# Swapping side chains on a nanobody against a T9SS sorting domain

Our target was the T9SS type A sorting domain-containing protein from Ignavibacteria bacterium.

Target sequence: MIGTPDNFSLTQNYPNPFNPSTKISYSIPSEGKVSLSIFDMTGKEVKSLVNSVQTAGYYSVSFDGSSLASGVYYYRVTVTGQNNFVATRKMLLVK

Starting nanobody, numbered sequentially along the chain: QVQLQESGGGLVQAGGSLRLSCAASGRTSSIAVMAWFRQTPGKEREFVAAIDWDDNYTLYADSVKGRLTISRGNAKNTVSLQMNVLKPDDTAVYYCAALEAYLPLIYSYWGQGTQVTVSS

The two are predicted to dock like this:
Amino acid sequence: MIGTPDNFSLTQNYPNPFNPSTKISYSIPSEGKVSLSIFDMTGKEVKSLVNSVQTAGYYSVSFDGSSLASGVYYYRVTVTGQNNFVATRKMLLVK
Amino acid sequence: QVQLQESGGGLVQAGGSLRLSCAASGRTSSIAVMAWFRQTPGKEREFVAAIDWDDNYTLYADSVKGRLTISRGNAKNTVSLQMNVLKPDDTAVYYCAALEAYLPLIYSYWGQGTQVTVSS
């Protein structure tokens, strides 16, 4: 049976490369404040996808890059709670 | 830790060229992006150009597009900034910087800077 995740995770977006949409998936084993944001190569945040308290579970969030230029972008999840987690991955937008 | 060392700055007349180089040493496997920033006295540090370490995608500030070119250097763990058709407005201290892949997605490592002066 699928239950509460045992571990934090941030997976590679799919599709990747993407045009112009992709999905970003993560899991949290306990409740926390979740921030999922997209950054460009200058380190500037270009989009905030999640910024809220979330319960333990598996999550998938759609991202639409239609307003962004082709190139390399980073997505970072931060979870603050009883246990903390931070992870960053690279995605490639090819329009 | 990562250490960055710039070279190649100097004095040049308007319309001239220079090539800056930056060498990275230490734990270079953590680098995601290498970039150049510049700063004139009394102003905030300004982004110039960046290159993704693994895939070599580049990004340029609009003010330098077409004149400045960032690339991987011939030597291991180096990047170069080829600066052509220089203008007095390009006068600044140029800093090499590195963005780590892990955290906090900011440029955590900086060189000491190299002065570029463009005379009219």

Every structure and binding effect here was computed rather than measured.

## 1. p.Val33Ile/p.Tyr57Ala

We began with p.Val33Ile/p.Tyr57Ala. Predicted outcome: a large loss of affinity. The binder's Val33, in CDR1, had rested on target Tyr74, and its Tyr57, in CDR2, had covered target Val72 and Leu92. The variant could not be placed reliably. Stripping that hydrophobic cover may have hurt, as may the bulkier isoleucine.

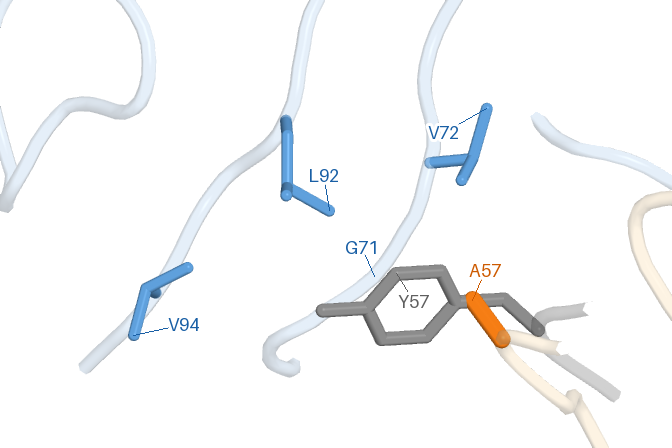
The p.Tyr57Ala swap near target Val72 and Leu92, with the old side chain gray, the new one orange and target residues blue. Each close-up shows one of several predicted models, with close polar atoms joined by dashes; a bond that most other predictions lack is treated as absent in the text.

## 2. p.Asp52Tyr/p.Ala101Pro/p.Leu105Gln

Honestly, p.Asp52Tyr/p.Ala101Pro/p.Leu105Gln looked like a big step backward in predicted affinity. Our CDR2 Asp52 had touched target Val72, hydrogen-bonded to Tyr74 and formed a salt bridge with Lys90. In CDR3, Ala101 had grazed target Thr88, while Leu105 lay against Phe39, Tyr74, Arg76 and Thr88. No dependable complex emerged. The missing charge, stiffer loop or polar glutamine could each have contributed.

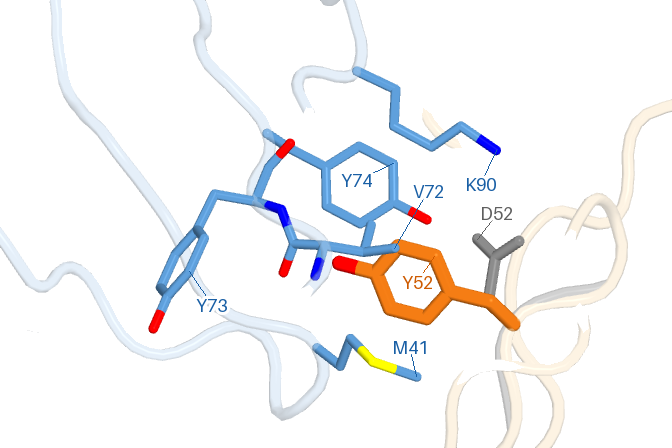
The p.Asp52Tyr swap, laid onto the earlier design's pose, near target Val72, Tyr74 and Lys90.

## 3. p.Asp54Trp/p.Leu99Met/p.Tyr107Met

For p.Asp54Trp/p.Leu99Met/p.Tyr107Met, predicted affinity fell relative to the best design so far. The binder's Asp54 (CDR2) and Leu99 (CDR3) had only brushed the target, but its CDR3 Tyr107 had hydrogen-bonded to the target's Met41 backbone and leaned on Thr42. With the new pose uncertain, losing that tyrosine was only a suspected cause.

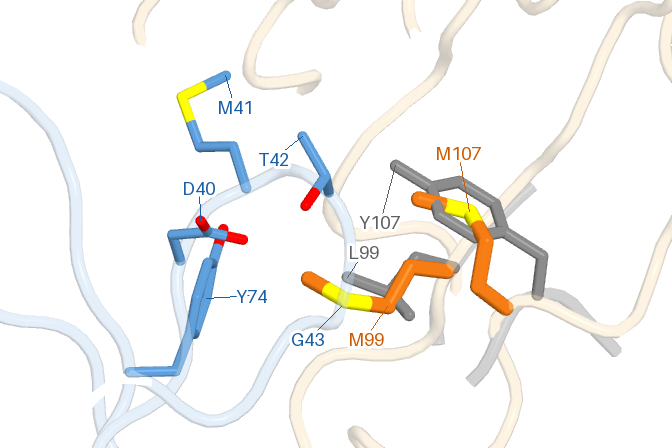
The p.Tyr107Met and p.Leu99Met swaps near target Met41, Thr42 and Tyr74.

## 4. p.Asp52Glu/p.Tyr57Asp

Next came p.Asp52Glu/p.Tyr57Asp. Predicted outcome: a loss of affinity. Glutamate kept the charge that had paired with target Lys90 but lengthened its reach, while aspartate put a charge where our ring had covered target Val72 and Leu92. Either might have been a poor fit, and there was no trustworthy pose to consult.

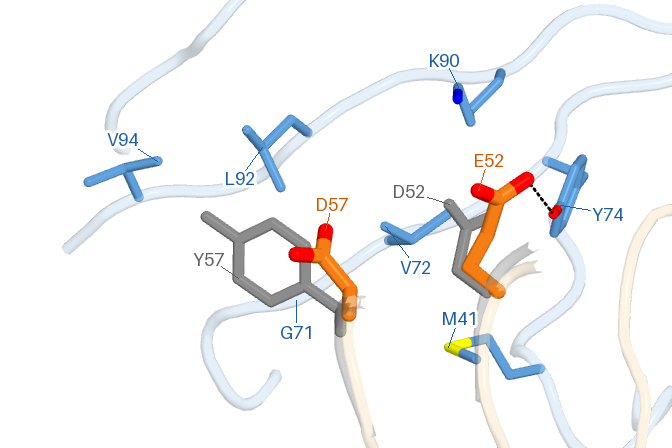
The p.Asp52Glu and p.Tyr57Asp swaps near target Val72, Lys90 and Leu92.

## 5. p.Ala32Trp/p.Leu105Val

Frankly, p.Ala32Trp/p.Leu105Val looked like a wash for predicted affinity. In CDR1, tryptophan reached beyond alanine's partner, target Tyr74, to Thr88, Arg89 and Lys90. The shorter Val105 kept target Phe39, Tyr74 and Thr88 but lost Arg76, and our Asp54 gained a salt bridge to Lys90. Perhaps gains and losses cancelled. We kept neither swap.

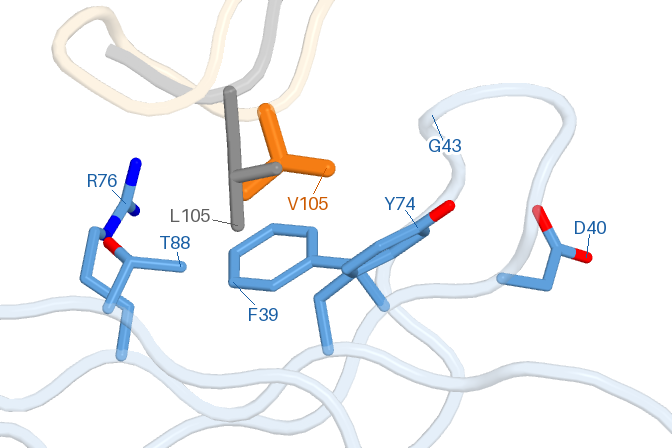
The p.Leu105Val swap near target Phe39, Tyr74, Arg76 and Thr88.

## 6. p.Tyr57Met/p.Ala101Gly

With p.Tyr57Met/p.Ala101Gly, computed affinity stayed about level. Methionine still covered target Val72 and Leu92 and added Gly71, suggesting that hydrophobic bulk could stand in for the ring. Our Gly101 made no lasting contact, and our Ala32 slipped off target Tyr74. The starting design stayed.

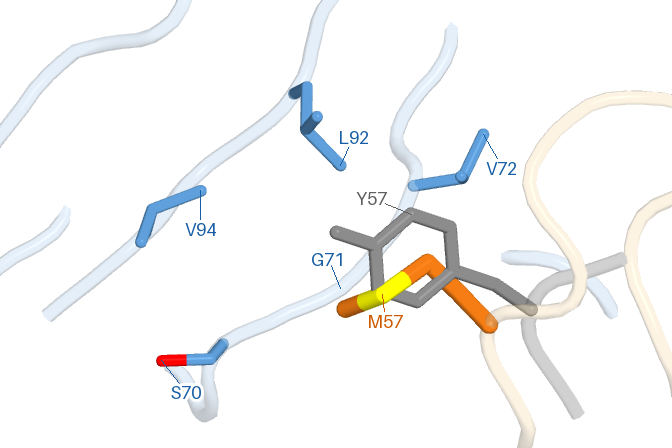
The p.Tyr57Met swap near target Gly71, Val72 and Leu92.

## 7. p.Ala32Val

Then we had p.Ala32Val. Predicted outcome: essentially no change in affinity. Valine sat against target Tyr74 just as alanine had. Its extra carbons found no new partner, and the swap was not kept.

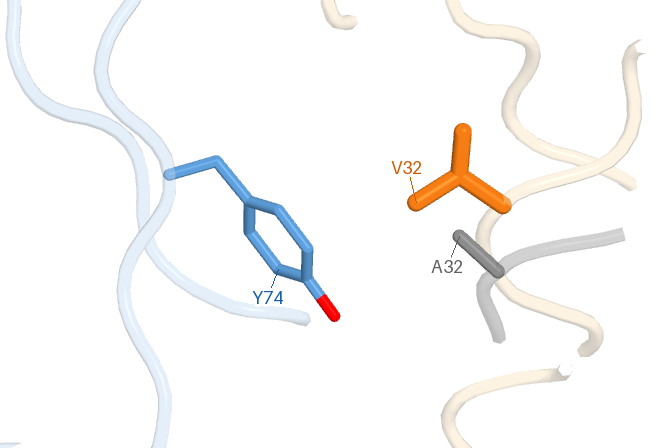
The p.Ala32Val swap beside target Tyr74.

## 8. p.Tyr107Gly

In the modelling, p.Tyr107Gly looked like a major step backward for affinity. This single swap removed the side chain that had rested on target Thr42, at the position that hydrogen-bonded to Met41, and left no credible pose. Our tyrosine probably anchored CDR3 to that target loop, although glycine may also have loosened CDR3 itself.

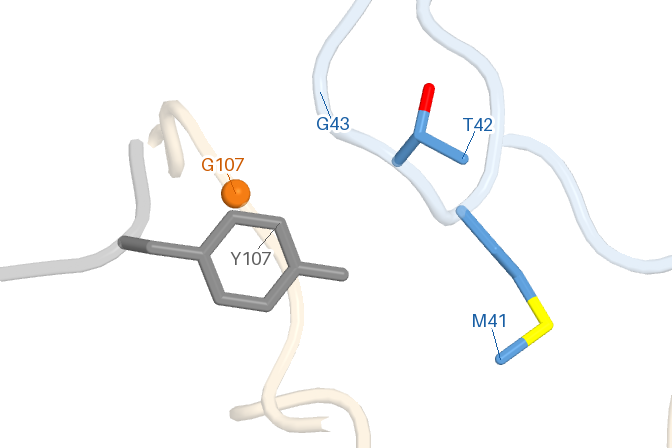
The p.Tyr107Gly swap near target Met41, Thr42 and Gly43.

## 9. p.Leu59Arg/p.Pro104Lys/p.Leu105Pro

For p.Leu59Arg/p.Pro104Lys/p.Leu105Pro, predicted affinity rose, making this the best design so far. In CDR2, Arg59 kept leucine's contact with target Met41, added Thr42 and formed a salt bridge with Asp40. Arginine suits such a spot, with a greasy stem and a charged tip.

In CDR3, Lys104 settled against target Arg76, which proline had only grazed. Pro105 held Phe39, Tyr74 and Arg76 but gave up Thr88. Our Ala101 also gained target Tyr74, our Tyr107 gained Gly43, and our Leu103 made a backbone hydrogen bond to Arg76. Moving the proline may have reshaped the loop, but no swap could be credited alone. All three went forward.

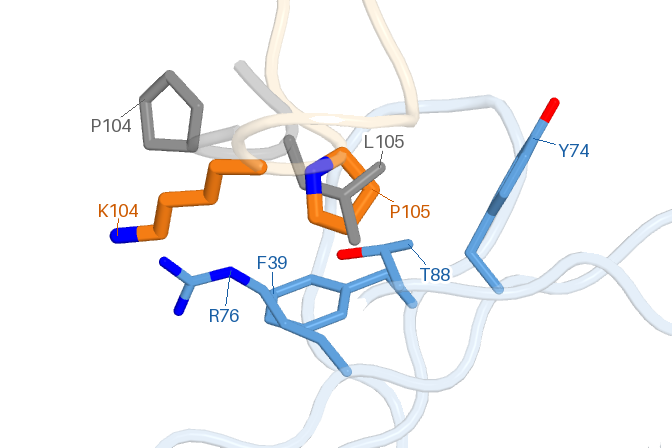
The p.Leu105Pro and p.Pro104Lys swaps near target Phe39, Tyr74 and Arg76.

## 10. p.Tyr107Trp

On that design came p.Tyr107Trp. Predicted outcome: a large loss of affinity. Tyrosine had fitted along target Met41, Thr42 and Gly43, hydrogen bond included, whereas tryptophan gave no reliable complex. With both smaller and larger residues faring badly, the site seemed to need tyrosine's particular shape and bonding.

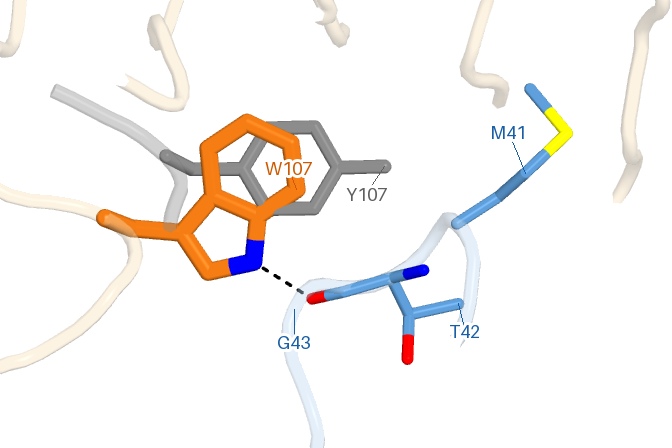
The p.Tyr107Trp swap near target Met41, Thr42 and Gly43.

## 11. p.Ile106Leu

Honestly, p.Ile106Leu looked like a step backward in computed affinity. Our CDR3 isoleucine had only skimmed target Gly43, and leucine pressed on both Gly43 and Phe39. But our Ala101 and Pro105 lost target Tyr74, and Lys104 lost Arg76. The local gain apparently pulled the neighbours out of place.

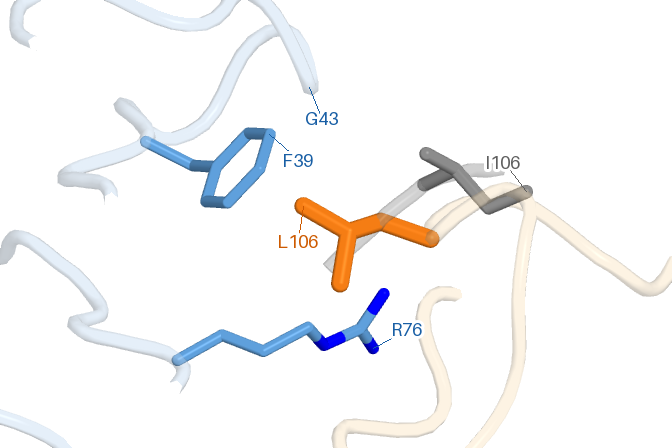
The p.Ile106Leu swap near target Phe39, Gly43 and Arg76.

## 12. p.Leu99Met

With p.Leu99Met alone, predicted affinity rose, and this became the best design so far. Leucine had lightly touched target Met41 and Gly43, and flexible methionine also brushed Asp40 and Tyr74. Such faint contacts did not explain the gain. Still, the result suggested that this swap had not been the trouble in variant 3.

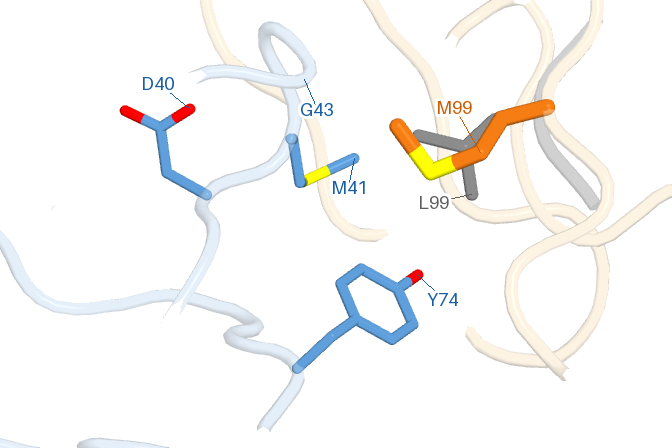
The p.Leu99Met swap near target Asp40, Met41, Gly43 and Tyr74.

## 13. p.Ala32Phe/p.Ala101Ser/p.Pro105Met

We moved to p.Ala32Phe/p.Ala101Ser/p.Pro105Met. Predicted outcome: a loss of affinity. Our Phe32 lay on target Tyr74 and Thr88, where alanine had by now only grazed Tyr74. Ser101 retained alanine's backbone hydrogen bond to Thr88 but lost Tyr74. Met105 kept target Phe39 and Tyr74 but lost Arg76, and our Val33 came off Tyr74. Together, the swaps seemed to disturb the fit around that ring.

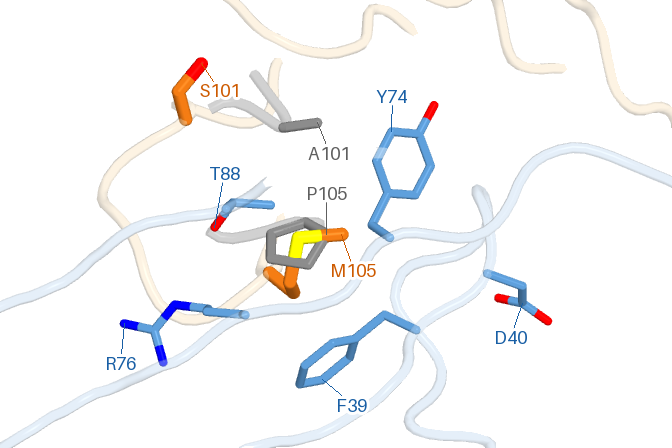
The p.Pro105Met and p.Ala101Ser swaps near target Phe39, Tyr74, Arg76 and Thr88.

## 14. p.Leu103Arg/p.Ile106Thr

Frankly, p.Leu103Arg/p.Ile106Thr looked like an improvement in predicted affinity, and it became the best design so far. Arg103 preserved the backbone hydrogen bond to target Arg76, and Thr106 skimmed Gly43 as isoleucine had. Our Tyr102 gained target Tyr74, while our Ala101 lost its bond to Thr88. Polar residues may have suited these lightly engaged CDR3 side-chain positions, but their own contacts offered no explanation.

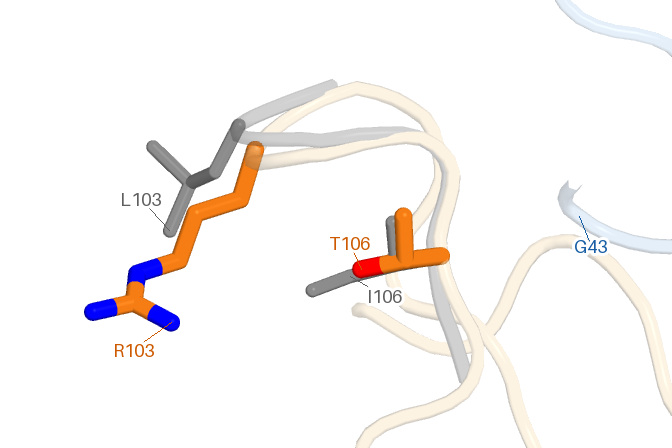
The p.Leu103Arg and p.Ile106Thr swaps, shown with target Gly43.

## 15. p.Tyr102Val

For p.Tyr102Val, modelled affinity fell. Our CDR3 tyrosine had spread across target Tyr74, Arg89 and Lys90, whereas valine just grazed Thr88. An aromatic ring can lie against both another ring and long basic side chains, and valine probably lacked the reach.

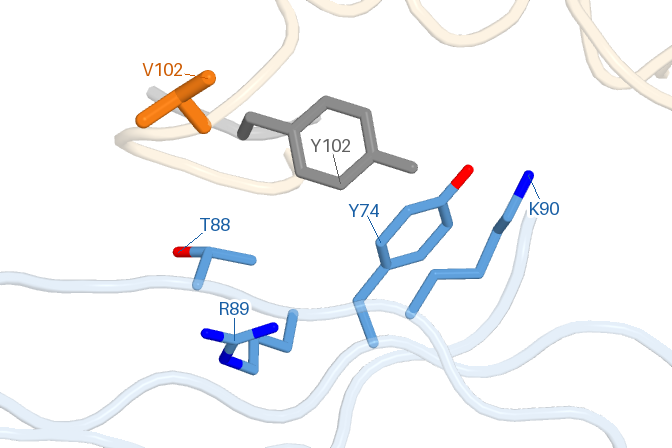
The p.Tyr102Val swap near target Tyr74, Thr88, Arg89 and Lys90.

## 16. p.Val33Tyr

Then came p.Val33Tyr. Predicted outcome: a large loss of affinity. Our valine had nestled against target Tyr74, and with tyrosine no convincing pose was found. Crowding seemed likely, which would also fit variant 1, although isoleucine was never tried alone.

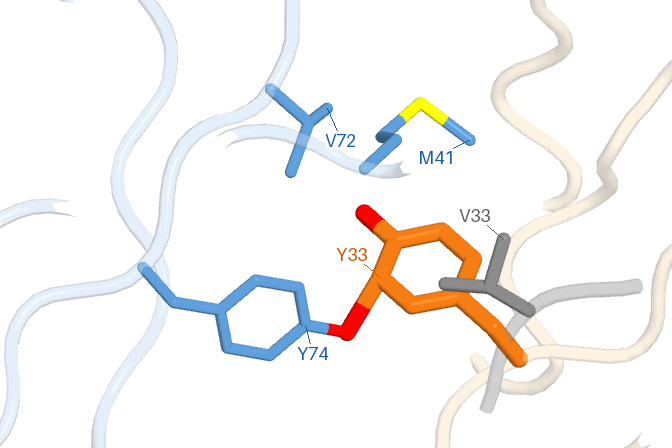
The p.Val33Tyr swap near target Met41, Val72 and Tyr74.

## What this target wants

The overall best was variant 14, carrying p.Leu59Arg/p.Leu99Met/p.Leu103Arg/p.Pro104Lys/p.Leu105Pro/p.Ile106Thr. Its interface was modelled with confidence, and its predicted affinity was far better than at the start.

Final nanobody: QVQLQESGGGLVQAGGSLRLSCAASGRTSSIAVMAWFRQTPGKEREFVAAIDWDDNYTRYADSVKGRLTISRGNAKNTVSLQMNVLKPDDTAVYYCAAMEAYRKPTYSYWGQGTQVTVSS

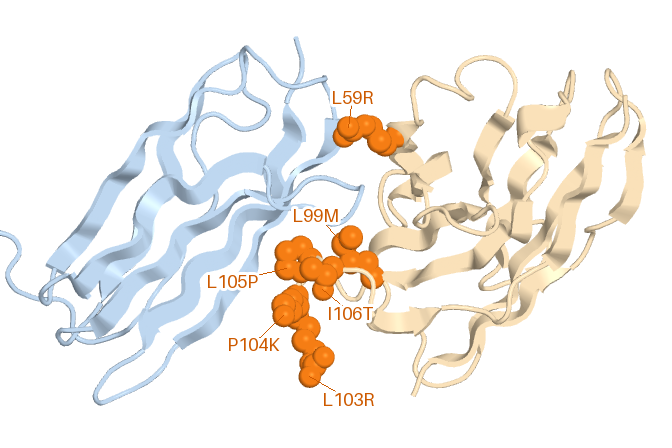
The whole final complex, with the target pale blue, the binder pale orange and side chains that differ from the start as orange spheres.

So what did the predictions favor? Along the target loop from Asp40 to Gly43, they favored tyrosine at binder position 107 and, within a group of swaps, arginine at 59 to pair with Asp40. Framework Phe47 and CDR2 Ala50 also touched this loop but were never varied. Methionine beat leucine at 99, for unclear reasons.

Around target Tyr74, they favored a compact valine at binder position 33 and a broad tyrosine at 102, with Ala101 and Pro105 close by. Target Arg76 was met by our 103 backbone, Lys104 and Pro105. Target Val72 and Leu92 seemed to want a sizeable hydrophobe at 57, while Lys90 paired with our Asp52 and Asp55.

The predictions argued against replacing the binder's Tyr107, shrinking Tyr102, enlarging Val33 or putting leucine at 106. Less certainly, because the swaps came in groups, they disfavored altering Asp52 or making position 57 tiny or acidic. Extra bulk at 32 brought no evident benefit, and new contacts tended not to pay when neighbouring residues lost theirs.